Researcher: The site on this DUF3168 domain-containing protein from Bacteroides thetaiotaomicron sets exposed hydrophobic side chains beside a strand rich in acids. How can a nanobody cover the first while giving the second polar partners?

The target sequence is MSHYEASKEIRGVLLDDASIMEAVGDNVFPLVADEGTEGDYITLQRDGFIQDTTKMGVARRDPYVYVCVVSADSQRSQDIAGLVVKALEGRYTDPEMEIRLEDDTEEYEAGKYIQVMKFLVRL

The starting nanobody is QLQLVESGGGLVQAGGSLRLSCTASGSTMDMGWFRQGPGKEREFVAVISRNGGSTYYVDSVKGRFTISRDNAKNTLYLQMNSLKSEDTAVYYCAAERITIYDFRDYWGKGTRVTVSS

Predicted complex (target, then binder):
């Protein structure tokens, strides 16, 4: 499964989740949010640079997807990140895959809190 | 703009050791080392996740090189043991940084390692 295909699957799961829909609505964007987006939002970033640029060995064939929750409110960003982890982690059958959170951190920029979550997608 | 500054390169005899450092001007996600030997393309050497829990090495350096990081100092390390002449290269630090607006790869200017026979 390519990074692009993994990102599409993750976006589909988020958009189908009732708690995510309640929290951010349709504000789940590939790469960057639409200009003029109001409220909290989620972005899905490309895989880490290592897989794109290095032809990593067999130990790193599975894609990573960065999922970022952006909010002006720190607690809100953390709450939505919790919903993202709950919505994504698990084993799936169509397609066959397992999603788990591998790493996470918080950043602050331009008045916004960013919960950065690195998800491994295993086939 | 994130800046990455490598240090620790030099001249060493085969079988010797060197420790490379790379200091970042801010926080990063994954970090890694790449190298470019004389007349060759830049190649992957090692990568470490932000939390330090995942590492990966190119086969030619496994068991000889150890990547580590200290997030409190924004510093990446490469401990190079049992050096061989084929390890002669300019070594580059690389880092992922995610901002509110984009995801970007950043590169240092490199530090030269020369391994003599």
């Amino acid at each position: 499964m390519s990074h692009y295909e993994a990102s599409k699957e993750i976006r589909g799961v988020l958009l189908d989740d009732a708690s995510i829909m309640e929290a951010v609505g349709d504000n789940v964007f590939p790469l960057v949010a639409d200009e003029g987006t109001e409220g909290d939002y989620i972005t899905l970033q490309r895989d880490g640079f290592i897989q794109d640029t290095t032809k990593m060995g067999v130990a790193r064939r599975d894609p990573y997807v960065y999922v970022c929750v952006v909010s002006a409110d720190s607690q809100r960003s953390q709450d939505i990140a919790g919903l993202v982890v709950k919505a994504l982690e698990g084993r799936y059958t169509d397609p066959e895959m397992e999603i788990r959170l591998e790493d996470d951190t918080e950043e602050y920029e331009a008045g916004k809190y960013i919960q950065v979550m690195k998800f491994l997608v295993r086939l | 703009q994130l800046q990455l500054v490598e240090s620790g390169g030099g001249l060493v005899q085969a079988g010797g050791s060197l420790r490379l450092s790379c200091t970042a001007s801010g926080s990063t996600m994954d970090m890694g080392w790449f190298r470019q030997g004389p007349g060759k393309e830049r190649e992957f050497v090692a990568v470490i996740s932000r939390n330090g829990g995942s590492t990966y090495y190119v086969d030619s350096v496994k068991g000889r090189f150890t990547i580590s990081r200290d997030n409190a100092k924004n510093t990446l390390y490469l401990q190079m043991n049992s050096l061989k002449s084929e390890d002669t290269a300019v070594y580059y630090c690389a880092a992922e940084r995610i901002t509110i607006y984009d995801f970007r790869d950043y590169w240092g200017k490199g530090t030269r390692v020369t391994v003599s026979s």

Modeller: The structures and the effects of changes are all computed, not measured, by comparing predicted interfaces. Numbering runs sequentially along each chain, without an antibody scheme. Initially, the binder's CDR3 loop covers target Phe49, Tyr66, Val70 and Ile114, CDR2 meets the acidic strand around target Asp103, and CDR1 reaches target Glu107 and Lys118. This design is our first reference.

Researcher: What happens on changing binder Arg50 to Trp and Asn51 to Ser, both in CDR2?

Modeller: Predicted affinity is lower. Arg50 hydrogen-bonds to target Asp103 and Thr105, whereas Trp only lies against that strand. Ser51 bonds to target Asp103 but loses Asn's bond to the Glu102 backbone. Packing seems a poor substitute for these polar contacts, though either change could be responsible.

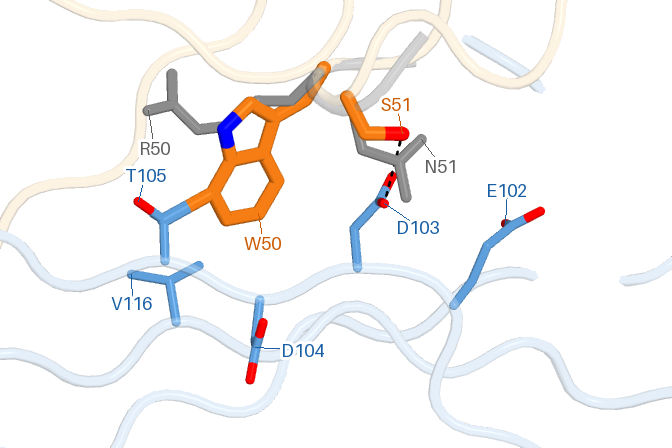
Arg50 to Trp and Asn51 to Ser beside target Glu102 through Thr105, with old side chains gray, new ones orange and target residues blue. The close-ups each come from a single predicted structure, whose polar contacts are dashed; the description keeps to bonds found in a majority of the models.

Researcher: And Arg50 to Trp with Asp105 to Glu, in CDR3?

Modeller: That mutant is strongly disfavored by the calculation. In the reference, Arg50 bonds to the acidic strand and binder Asp105 rests on target Phe49. The mutant has no reliable docking arrangement, so new contacts cannot explain the result.

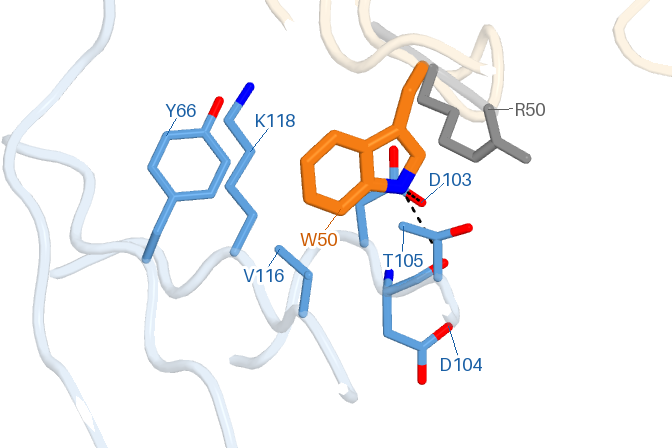
Arg50 to Trp near target Asp103, Asp104 and Thr105.

Researcher: What about Ala94 to Tyr and Glu96 to Ile, at the base of CDR3?

Modeller: Predicted affinity is far lower, and the binder's placement becomes uncertain. Both original residues touch target Phe49, and Glu96 hydrogen-bonds to its backbone and to target Tyr66. An Ile side chain cannot form such bonds, and Tyr may crowd the space Ala occupies, but both explanations are inferences.

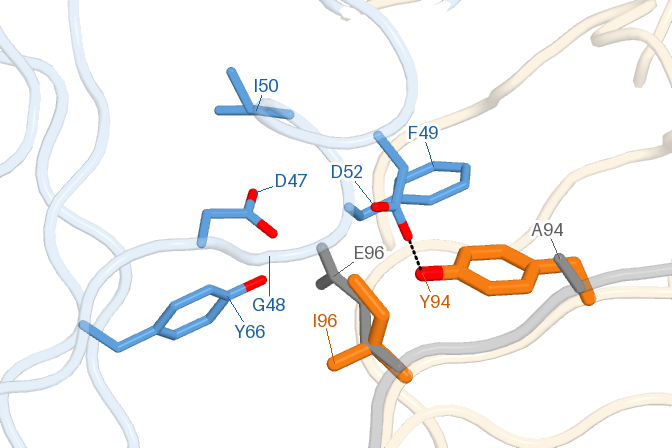
Ala94 to Tyr and Glu96 to Ile around target Phe49 and Tyr66.

Researcher: How does Asn51 to Tyr fare with Tyr101 to Thr?

Modeller: The calculation heavily disfavors it. Asn51 bonds to target Glu102 and Asp103, while binder Tyr101, in CDR3, only brushes target Glu109 and Ala110. That makes position 51 the likelier cause, although there is no trustworthy mutant complex to confirm it.

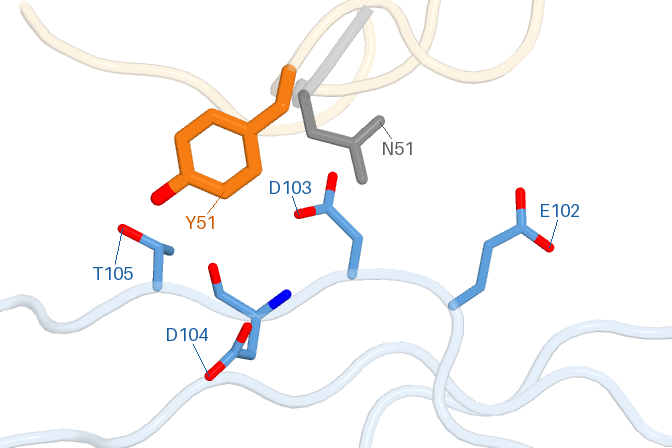
Asn51 to Tyr, with the mutant overlaid on the reference pose, beside target Glu102 and Asp103.

Researcher: Suppose the pair is Asn51 to Phe and Tyr101 to Val.

Modeller: Again predicted affinity is much lower, with no dependable placement. Phe lacks the amide that Asn offers the acidic strand, and its ring may fit poorly there. Both mutants also remove binder Tyr101, however, which might support its own loop.

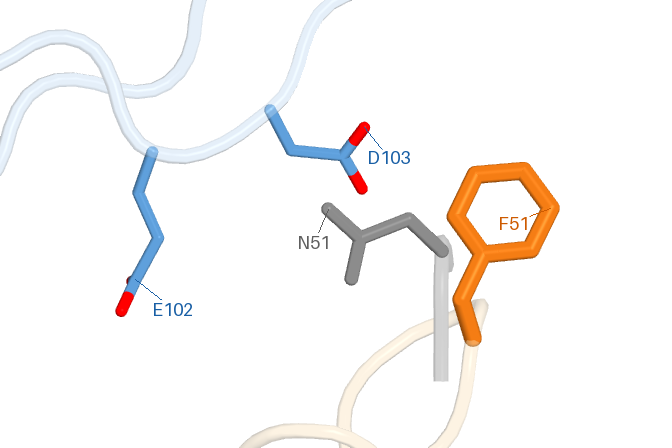
Asn51 to Phe next to target Glu102 and Asp103.

Researcher: Within CDR3, what do Ile100 to Leu and Asp102 to Gly do?

Modeller: Predicted affinity is higher, and this mutant becomes the reference. Leu keeps Ile's contacts with target Val70, Lys112 and Ile114 and the backbone hydrogen bond to Glu109, and now also leans against Glu109. Binder Asp102 has no steady partner, and Gly only grazes target Gln45. Elsewhere, binder Arg50 gains a salt bridge to target Asp103. Leu's shape may fit better, or shedding a negative charge may suit this acidic surface.

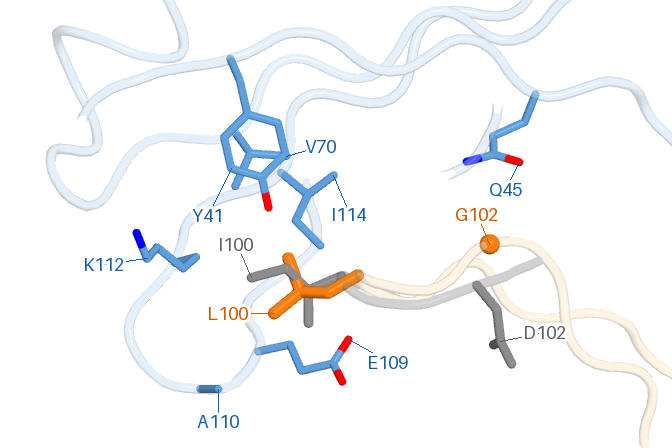
Ile100 to Leu and Asp102 to Gly with target Gln45, Val70, Glu109, Lys112 and Ile114.

Researcher: From there, what of Ser54 to Thr in CDR2 and Phe103 to Leu in CDR3?

Modeller: The pair is favored by the calculation and joins Leu100 and Gly102 in the reference. Ser54 by now hardly reaches target Tyr64, whereas Thr sits against target Ile50. Leu103 retains Phe's packing with target Arg46 and Tyr66 and adds backbone hydrogen bonds to Gln45 and Arg46. Binder Asp105 also gains a salt bridge to that arginine. Perhaps the smaller Leu lets the backbone approach while Thr's methyl adds hydrophobic contact, but their contributions cannot be separated.

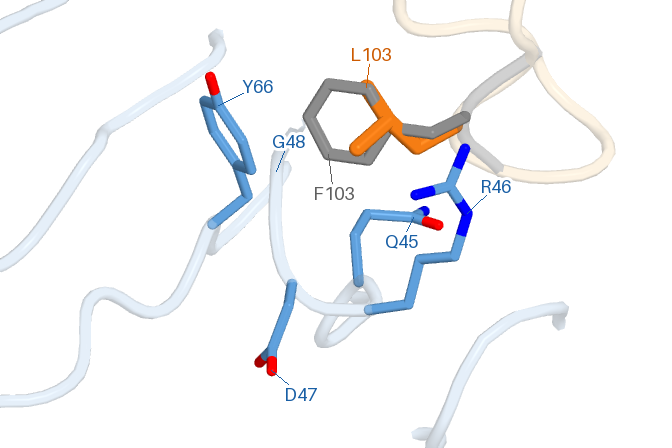
Phe103 to Leu beside target Gln45, Arg46 and Tyr66.

Researcher: What follows from Ile98 to Val and Asp105 to Thr, both in CDR3?

Modeller: Predicted affinity is about the same, so the reference stays. Val holds on to target Cys68 and Val116 but gives up Gln45 and Tyr66. Binder Thr105 still touches target Phe49, without the salt bridge to Arg46. That bridge appears dispensable, at least in this pairing.

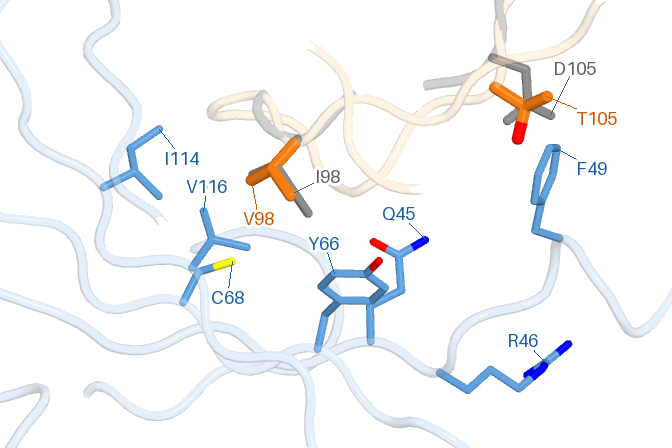
Ile98 to Val and Asp105 to Thr with target Arg46, Phe49, Cys68 and Val116.

Researcher: And Glu96 to Lys with Gly102 to Arg, in the same loop?

Modeller: They are strongly disfavored by the calculation. Lys forms a salt bridge with target Asp47 but loses Glu's hydrogen bonds to Tyr66 and the Phe49 backbone. Arg settles against target Val32, which Gly only skims, and the binder shifts. Complementary charge apparently cannot make up for the lost bonds and altered placement.

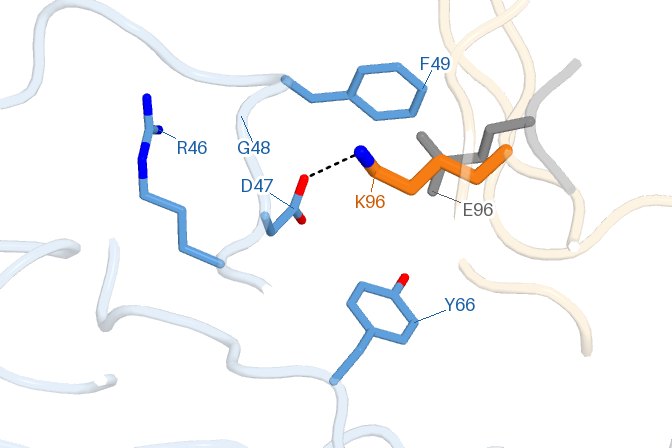
Glu96 to Lys among target Asp47, Phe49 and Tyr66.

Researcher: How about Asn51 to Gln and Leu103 to Tyr?

Modeller: Predicted affinity is far lower. Gln bonds to target Asp103 in place of the Glu102 backbone. Tyr keeps the backbone bond to target Gln45 and touches Gly48, but loses Leu's contacts with Arg46 and Tyr66. Either replacement may be too long for the local geometry.

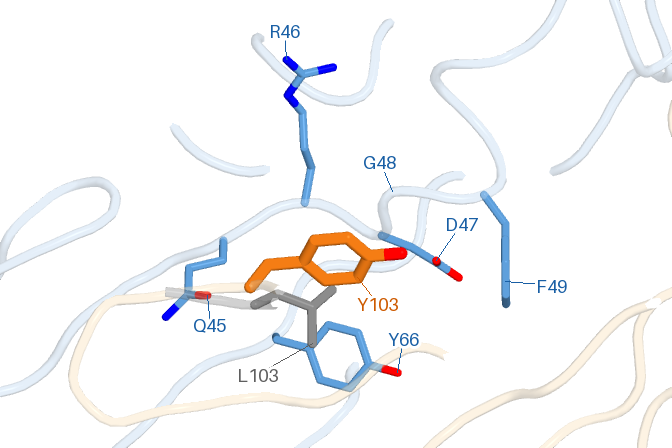
Leu103 to Tyr near target Gln45, Arg46, Gly48 and Tyr66.

Researcher: In the middle of CDR3, what comes of Thr99 to Gly and Leu100 to Ala?

Modeller: This gives much lower predicted affinity. Position 99 makes little contact either way. Ala100 preserves the backbone bond to target Glu109 but none of Leu's packing against Val70, Glu109, Lys112 and Ile114. Uncovering that patch is a plausible cost, and Gly may also loosen the loop.

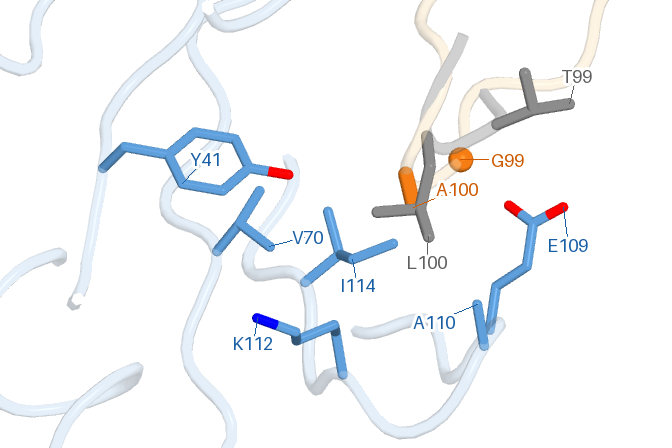
Thr99 to Gly and Leu100 to Ala by target Val70, Glu109, Lys112 and Ile114.

Researcher: What about Leu100 to Tyr, together with Arg97 to Asn?

Modeller: The calculation disfavors that by a wide margin. Tyr contacts target Glu109, Ala110 and Lys112 but misses Val70 and Ile114, while Asn loses Arg's salt bridge to target Glu107. Like Ala, Tyr leaves the hydrophobic pair uncovered, suggesting that shape matters more than bulk, though the lost bridge may contribute.

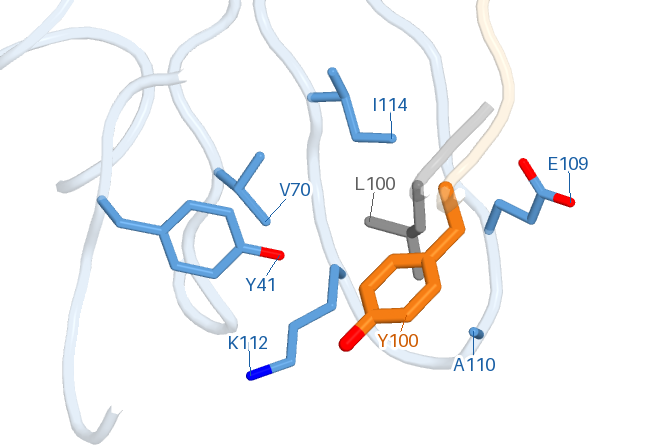
Leu100 to Tyr with target Val70, Ala110, Lys112 and Ile114.

Researcher: Where do Asn51 to Ser and Gly102 to Glu lead?

Modeller: To far lower predicted affinity. Ser bonds to target Asp103 instead of the target Glu102 backbone, and binder Arg50 loses its salt bridge. The new Glu scarcely meets target Gln45, so it restores a negative charge without a partner. Either feature could be costly on an acidic target.

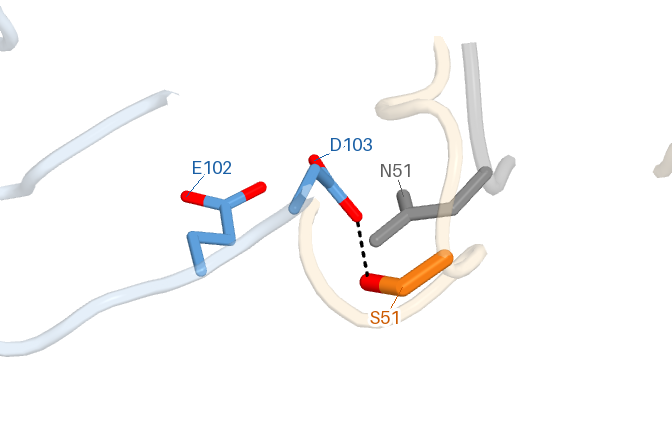
Asn51 to Ser beside target Glu102 and Asp103.

Researcher: What if Asp30 goes to His in CDR1, and Asp105 to Phe in CDR3?

Modeller: The mutant is heavily disfavored by the calculation. His still touches target Phe49 and Ile50, but hydrogen bonds to Asp47 and Lys118 replace Asp's salt bridge with Lys118. Binder Phe105 stays against target Phe49 without bridging to Arg46. Since Thr tolerably loses that same bridge, suspicion falls on position 30 or on Phe's bulk.

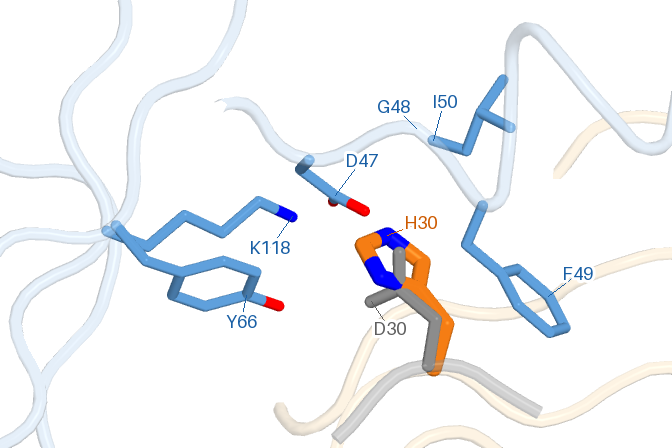
Asp30 to His near target Asp47, Phe49, Ile50 and Lys118.

Researcher: And Ala95 to Ile with Ile98 to Ser, in CDR3?

Modeller: Predicted affinity is much lower. Position 95 remains at the fringe of target Phe49. Ile98 spans target Gln45, Tyr66, Cys68 and Val116, whereas Ser reaches only Val116. Given that Val is tolerated, this spot probably needs a hydrophobic side chain, although Ile95 could also disturb the loop's base.

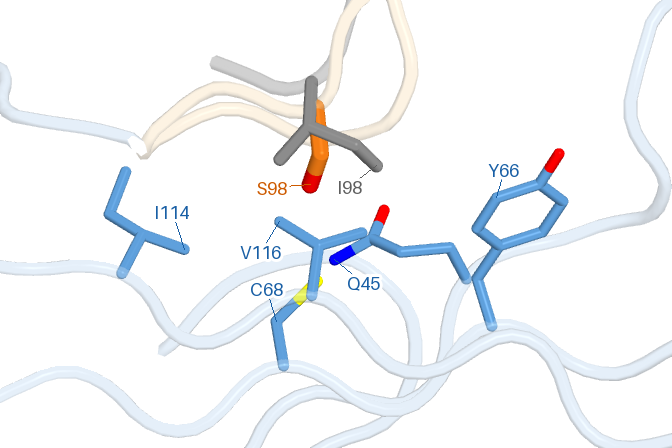
Ile98 to Ser over target Gln45, Tyr66, Cys68 and Val116.

Researcher: Within CDR1, how do Ser27 to Tyr and Asp30 to Leu fare?

Modeller: The calculation strongly disfavors them. Tyr lies against target Glu107 without Ser's hydrogen bond. Leu touches target Ile50 and Gln51, losing Phe49 and the salt bridge to Lys118. Both trade a polar interaction for packing, which probably serves these charged target residues poorly.

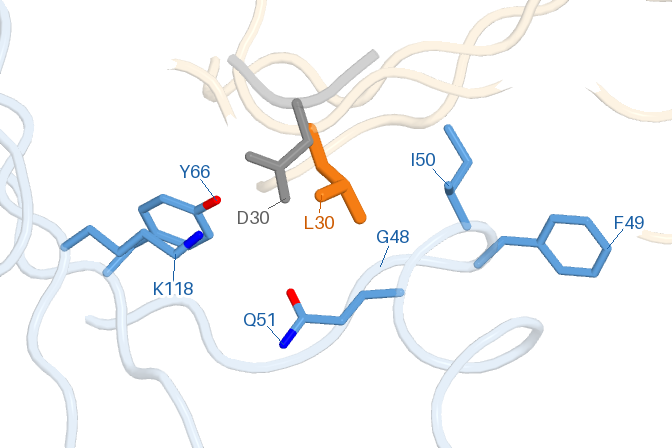
Asp30 to Leu with target Phe49, Ile50, Gln51 and Lys118.

Researcher: What of Ser27 to Lys and Arg50 to Tyr?

Modeller: Predicted affinity is far lower. Lys swaps the hydrogen bond to target Glu107 for one to the Glu106 backbone. Tyr contacts target Asp103 and Thr105, with a backbone bond to the former, but lacks Arg's salt bridge and its bond to the Asp104 backbone. As with Trp, a neutral ring seems less suited to the acidic strand, though no mutant changes position 50 alone.

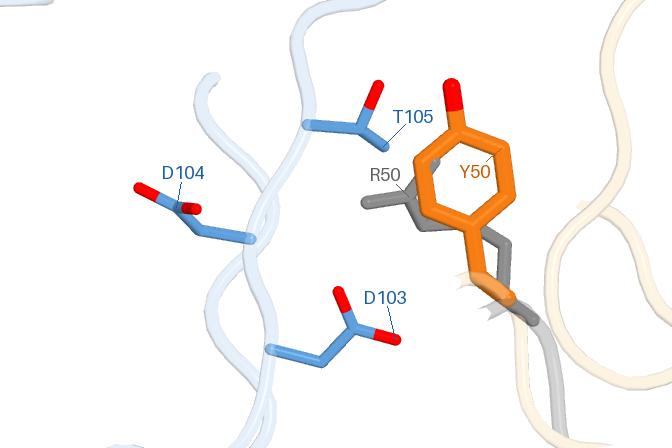
Arg50 to Tyr against target Asp103, Asp104 and Thr105.

Researcher: Which design comes out best overall?

Modeller: The reference carrying Ser54 to Thr, Ile100 to Leu, Asp102 to Gly and Phe103 to Leu. Its predicted affinity is far higher than the starting design's, and its interface is modelled with confidence.

Its sequence is QLQLVESGGGLVQAGGSLRLSCTASGSTMDMGWFRQGPGKEREFVAVISRNGGTTYYVDSVKGRFTISRDNAKNTLYLQMNSLKSEDTAVYYCAAERITLYGLRDYWGKGTRVTVSS

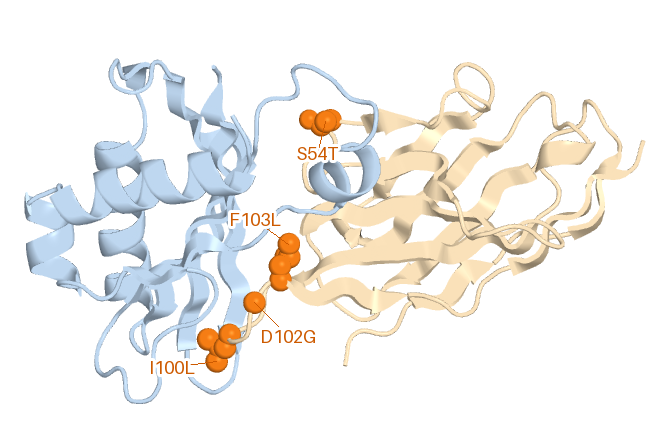
The whole final complex, with the target pale blue, the binder pale orange and side chains that differ from the start as orange spheres.

Researcher: So what does this target want from a binder?

Modeller: The predictions favor medium-sized aliphatic side chains along CDR3: Ile or Val at 98 over target Cys68 and Val116, Leu at 100 over target Val70 and Ile114, and Leu at 103 against target Arg46 and Tyr66. The favored design also has Thr at 54 on target Ile50, and small, uncharged Gly at 102.

Around that packing, they favor well-matched polar partners: binder Glu96 for target Tyr66 and the Phe49 backbone, binder Asp30 for target Lys118, binder Arg50 and Asn51 for target Asp103 and the Glu102 backbone, and binder Ser27 and Arg97 for target Glu107. Binder position 105 appears to accept Thr as well as Asp.

They disfavor mutants with aromatic rings at 50, 51 or 100, Tyr at 103, a longer or shorter substitute for Asn51, very small residues at 98 or 100, or loss of the acids at 30 and 96. Because the changes come in pairs, each preference for a single position remains an inference.